Design review of a minibinder against a Microbacterium polyketide cyclase

The target was a polyketide cyclase from Microbacterium, or possibly one domain of it. Its binding site combined a largely nonpolar helical surface, an adjoining loop and a strand with backbone groups available for pairing.

Target sequence: MRARRYDFTSRWRVAAEAPLCWAAAERMLRPGAATWWPGVRVADAPSRMAPGERITLVVRSPFGYRLRVHLTLVDVSPGRRLVVRSGGDLAGAGTVDLIPVGAAATEITLRWQVSTRRWWMNATATVLHPAFVAAHAVVMRTGERGLRREVARASEPRNAGSSALAPGLPAPPG

Starting binder, 64 residues: SFDDINANFDDEEIIELLREVKRVLKRLLAEHKDDDDEDIRKIIEILEIFLVEVEALIEVLLNQ

In the starting design, the binder's N-terminal loop ran along the target strand at Asp7 to Arg11. Its first helix lay across the target surface from Val127 to Arg141, and its second covered a patch that included target Phe63, Tyr65, Trp119 and Trp120. All structures and effects on binding described here came from computational prediction, not laboratory measurement. Each variant was made from, and compared with, the best design at that point, called the parent.

Variant 1. With A7D and L25I, the modelled complex seemed far more loosely bound, and the parent was kept. Binder Ala7, in the loop, had made a backbone hydrogen bond with target Thr9, while Leu25, in the first helix, had rested against target Val127 and Leu128. The variant could not be placed reliably, and this comparison could not separate the two mutations.

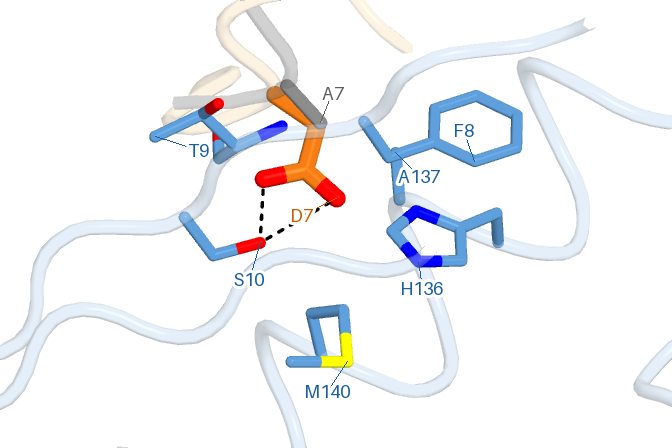
Binder mutation A7D near target Phe8, Thr9 and Ser10, with the old side chain in gray, the new one in orange and target residues in blue. Throughout, dashed lines are the polar contacts of just the one model drawn; the description keeps to bonds found in a majority of the models.

Variant 2. After D11N, the binder was predicted to hold the target far more loosely than the parent did. Binder Asp11, at the start of the first helix, had formed a salt bridge with target Arg141. Asparagine has a similar shape but no charge, so this parent may have depended on that attraction, although no dependable structure emerged to confirm it. Asp11 stayed.

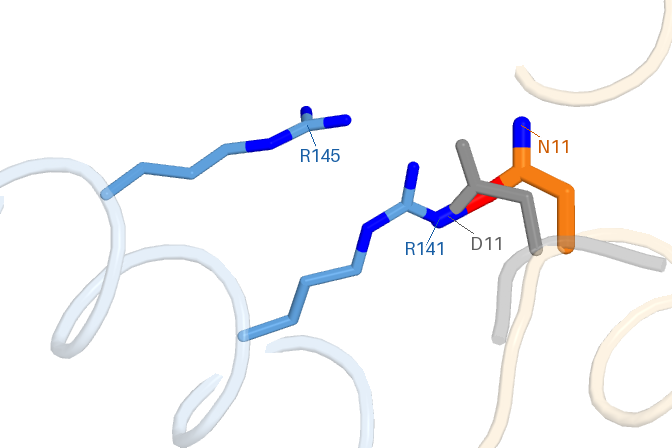
Binder mutation D11N with target Arg141 and Arg145.

Variant 3. Following I14Y, predicted affinity for the target decreased sharply. Binder Ile14, in the first helix, had sat against target Ala137 and Val138, small nonpolar residues that suit an aliphatic partner. The longer tyrosine, with its polar tip, may not have fitted there, but the variant's position on the target was uncertain. The mutation was dropped.

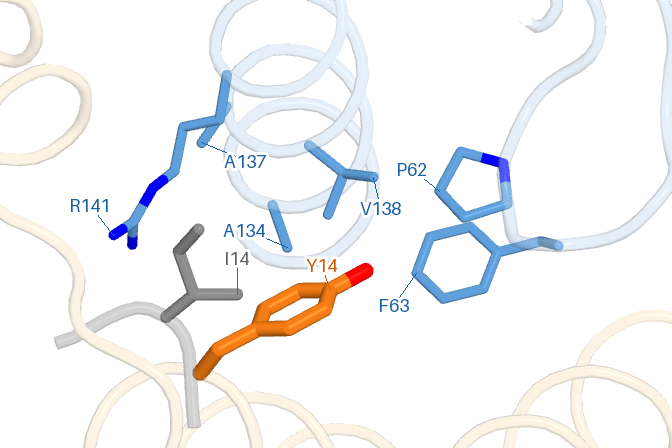
Binder mutation I14Y among target Phe63, Ala134, Ala137 and Val138.

Variant 4. For D4Y, the prediction was greatly reduced binding. Binder Asp4, in the loop, had been close to the like charge of target Asp7. Tyrosine removed that charge, yet no credible binding arrangement resulted. The parent's contacts did not explain the loss, and the starting design remained the parent.

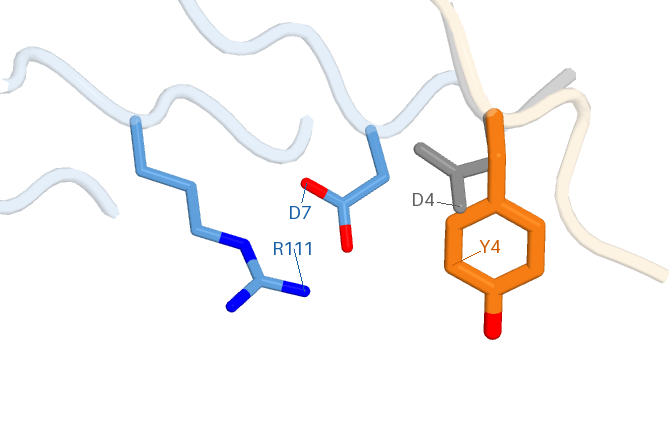
Binder mutation D4Y with target Asp7 and Arg111.

Variant 5. The modelled interaction between the target and the variant carrying D4E and V21A benefited. Binder Glu4 still lay near the negative charge of target Asp7. In the first helix, Val21 had pressed against target Pro130 and Ala131, which Ala21 only grazed. A smaller side chain may have let the helix settle more comfortably, though the gain could not be assigned to either mutation. Both were carried forward.

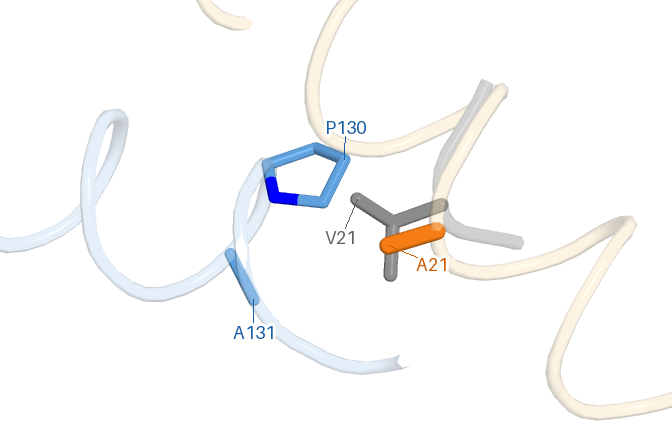
Binder mutation V21A opposite target Pro130 and Ala131.

Variant 6. With I5V, the predicted complex seemed more loosely bound, so Ile5 was retained. Either residue at this binder loop position made backbone hydrogen bonds with target Asp7 and Thr9 and nestled against target Phe8 and Val133. Valine is one carbon smaller and may have filled that space less completely, even with the same partners.

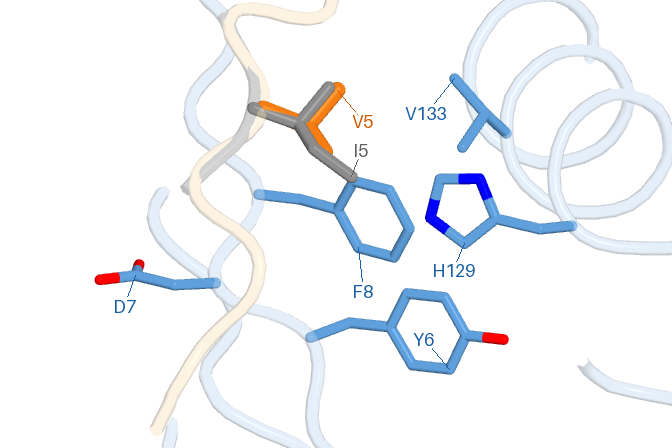
Binder mutation I5V beside target Asp7, Phe8, His129 and Val133.

Variant 7. After D10Y, the binder was expected to grip the target much more weakly than the parent did. Binder Asp10, just ahead of the first helix, had a backbone-mediated hydrogen bond with target Arg141. Aspartate often stabilizes the start of a helix, and a bulky ring might have disturbed this junction. With no trustworthy placement of the variant, that remained a conjecture. The parent was kept.

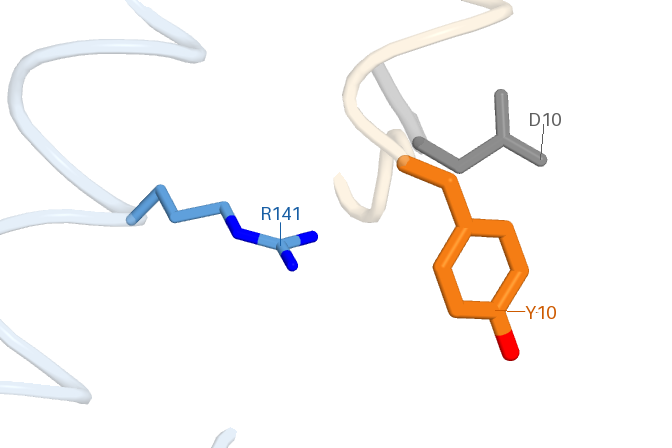
Binder mutation D10Y with target Arg141.

Variant 8. Following L25I alone, computed affinity increased, and this variant became the parent. Binder Leu25 had contacted target Val127 and Leu128, whereas Ile25 leaned on Leu128 in this model. The gain presumably reflected the fit of the differently branched side chain, since it found no new partner. This also cast suspicion on A7D in variant 1, although the parent there had been different.

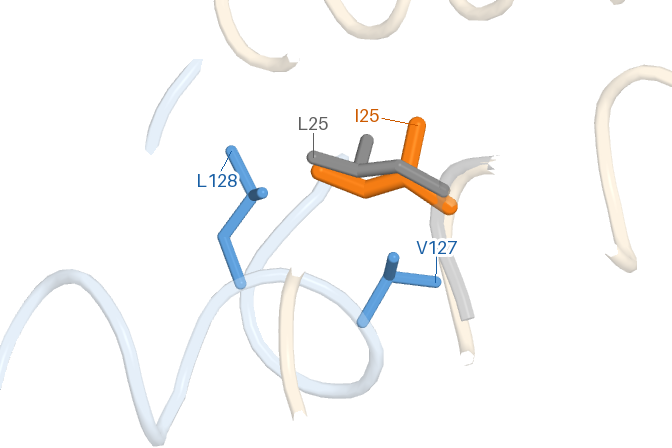
Binder mutation L25I against target Val127 and Leu128.

Variant 9. For A21L, the predicted call was reduced binding. Binder Leu21 touched target Ala131, as Ala21 did in the parent, and binder Phe50 now reached it too. However, binder Leu17, Leu18 and Val24 lost contact with target Val133, Ala134 and Val127, respectively. The larger side chain probably propped the first helix away from the surface, a reading consistent with variant 5. Ala21 stayed.

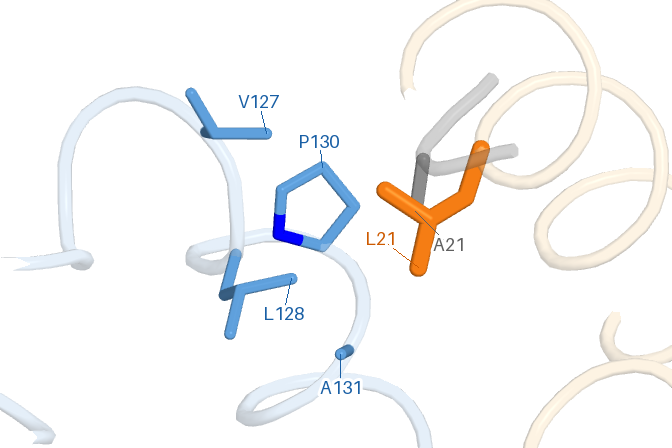
Binder mutation A21L with target Val127, Leu128, Pro130 and Ala131.

Variant 10. The computed interaction between the target and the I46L variant suffered. Binder Ile46, in the second helix, had lain against target Trp119, Trp120 and Thr124, while Leu46 kept only Trp120. The two side chains are equal in size, so branching near the backbone apparently matched this patch better. The mutation was not adopted.

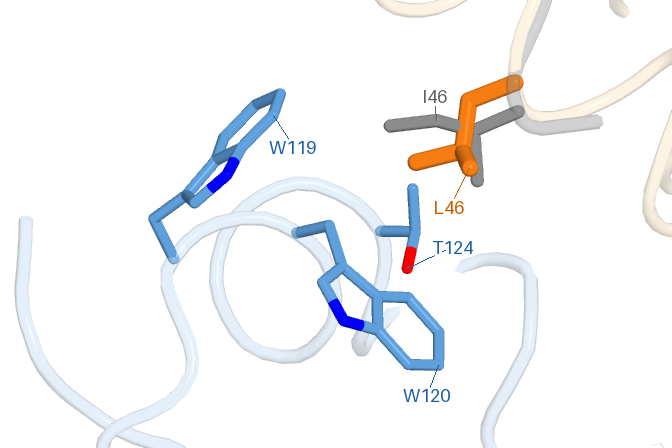
Binder mutation I46L near target Trp119, Trp120 and Thr124.

Variant 11. With I5V, now on the parent containing Ile25, the modelled complex seemed far more loosely bound. Binder Val5 again preserved the backbone pairing with target Asp7 and Thr9 and the contact with target Phe8 and Val133. The direction agreed with variant 6, but the contacts did not account for the larger penalty. Ile5 was kept.

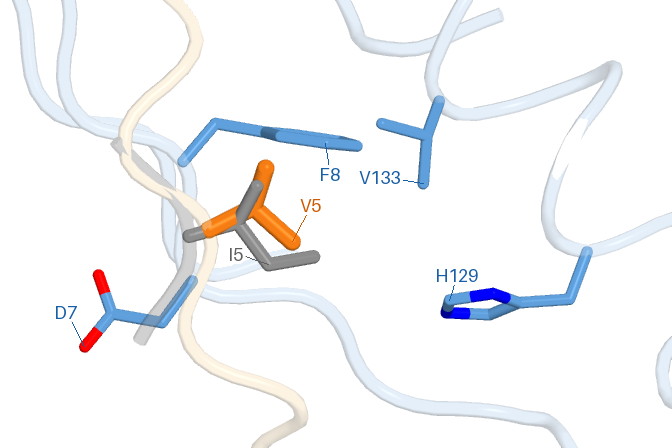
Binder mutation I5V with target Asp7, Phe8, His129 and Val133.

Variant 12. After D10T and D11N, the binder was predicted to hold on about as tightly as the parent, which stayed in place. Binder Thr10, like Asp10 in this parent, only brushed target Arg141, and the salt bridge from binder Asp11 to that arginine became a hydrogen bond from Asn11. Despite variant 2, then, a charge at position 11 was not always needed. Either the mutations adopted since had made the interface more tolerant or Thr10 compensated.

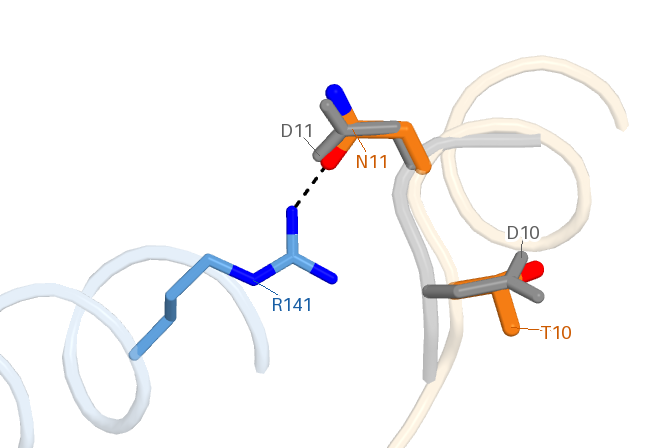
Binder mutations D10T and D11N beside target Arg141.

Variant 13. Following I5Y, predicted affinity decreased relative to the parent. Binder Tyr5 kept the backbone pairing and the contacts with target Phe8 and Val133, and it also lay against target His129 and hydrogen bonded to it. The additions did not pay off, perhaps because the ring suited a compact nonpolar space less well than isoleucine did. The parent was unchanged.

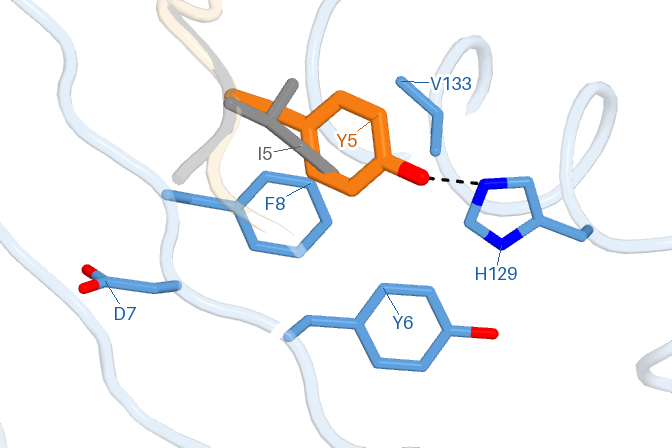
Binder mutation I5Y among target Phe8, His129 and Val133.

Variant 14. For V24R, the prediction was greatly enhanced binding. Binder Val24, in the first helix, had touched target Val127. Arg24 kept that contact, extended to target Pro130 and hydrogen bonded to the backbone of target Thr126. Arginine can lay its aliphatic stem across a nonpolar surface while its tip reaches a backbone carbonyl, which plausibly outweighed the lost contact between binder Leu28 and target Val127. This variant became the parent.

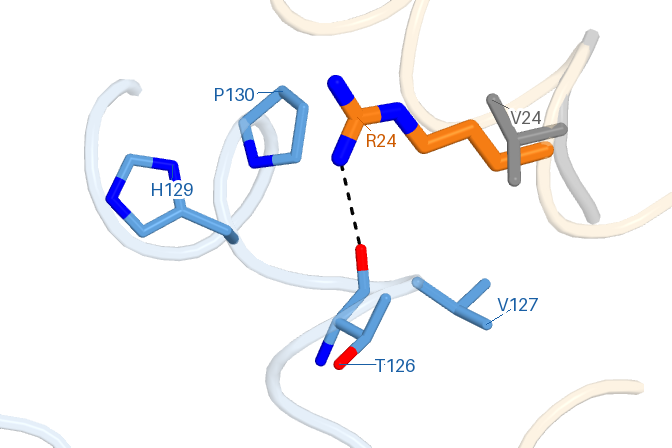
Binder mutation V24R with target Thr126, Val127 and Pro130.

Variant 15. The predicted interaction between the target and the F50W variant weakened. Binder Phe50, in the second helix, had been surrounded by target Phe63, Tyr65, Trp120, Leu128 and Phe132. Trp50 retained these and added target Ala131, as did binder Leu18, but binder Ile46 parted from target Trp120 and binder Glu53 from target Phe63. The larger ring may have displaced its neighbours. Phe50 was retained.

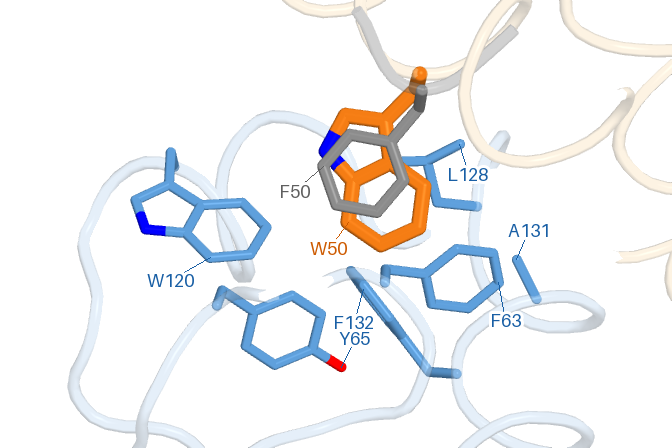
Binder mutation F50W among target Phe63, Tyr65, Trp120, Leu128, Ala131 and Phe132.

Variant 16. With E4D, a return to the starting residue, the modelled complex seemed about as tightly bound. Binder Glu4 had touched target Asp7 and hydrogen bonded to target Thr9, whereas Asp4 kept only the proximity of like charges. Those extra contacts apparently mattered little, which pointed to V21A as the likelier source of the gain in variant 5. Glu4 remained.

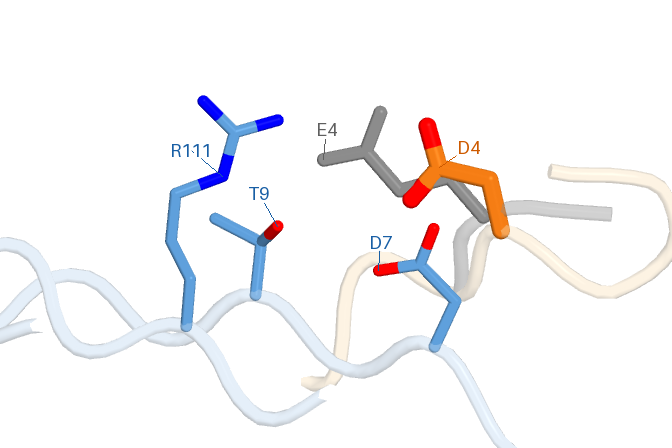
Binder mutation E4D near target Asp7, Thr9 and Arg111.

Variant 17. After I5L and F50Y, the binder was predicted to hold the target far more loosely than the parent did. Binder Leu5 kept the strand pairing and its nonpolar partners, and Tyr50 met the same target residues as Phe50, so the contacts offered no explanation. Altered branching at position 5 or a hydroxyl in a nonpolar pocket could have been responsible, but neither mutation was tested alone. Both were dropped.

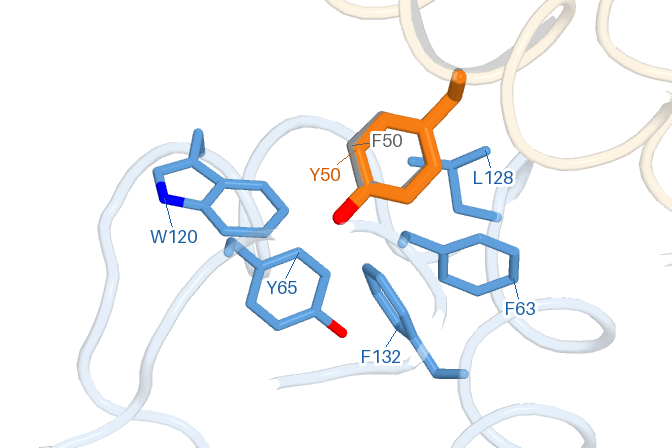
Binder mutation F50Y among target Phe63, Tyr65, Trp120, Leu128 and Phe132.

The best design overall was variant 14, which carried D4E, V21A, V24R and L25I. Its predicted binding was far better than that of the starting design, and its interface was modelled with confidence.

Final binder: SFDEINANFDDEEIIELLREAKRRIKRLLAEHKDDDDEDIRKIIEILEIFLVEVEALIEVLLNQ

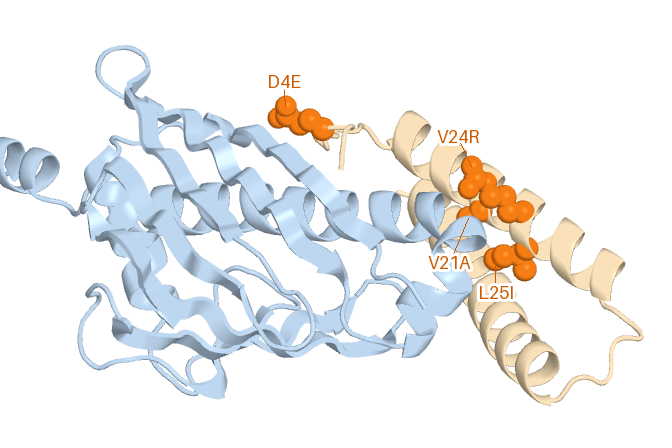
The whole final complex, with the target in pale blue, the binder in pale orange and side chains that differ from the start as orange spheres.

Along the target strand, the predictions favored a binder loop paired through its backbone with target Asp7 and Thr9, with isoleucine at binder position 5 against target Phe8 and Val133. Both valine and tyrosine fared worse there. Either acidic residue served at binder position 4, despite the nearby like charge. Aspartate at binder position 11 was the safer partner for target Arg141, though asparagine was tolerated alongside Thr10 in a later parent.

On the helical surface, the predictions favored binder Ile14, a small residue at position 21, Ile25 toward target Leu128 and, especially, Arg24 reaching the backbone of target Thr126. The second helix did best with Ile46 against the target's tryptophans and Phe50 in its aromatic pocket. Binder Leu17, Leu18, Leu47, Val54 and Leu57 added nonpolar contact but were never varied. The models argued against tyrosine at binder positions 4, 5, 10 and 14, leucine at 21 and 46, and tryptophan at 50, and less directly against aspartate at 7 and the combination of Leu5 with Tyr50. At the nonpolar positions, they appeared to reward a close match in shape more than added bulk.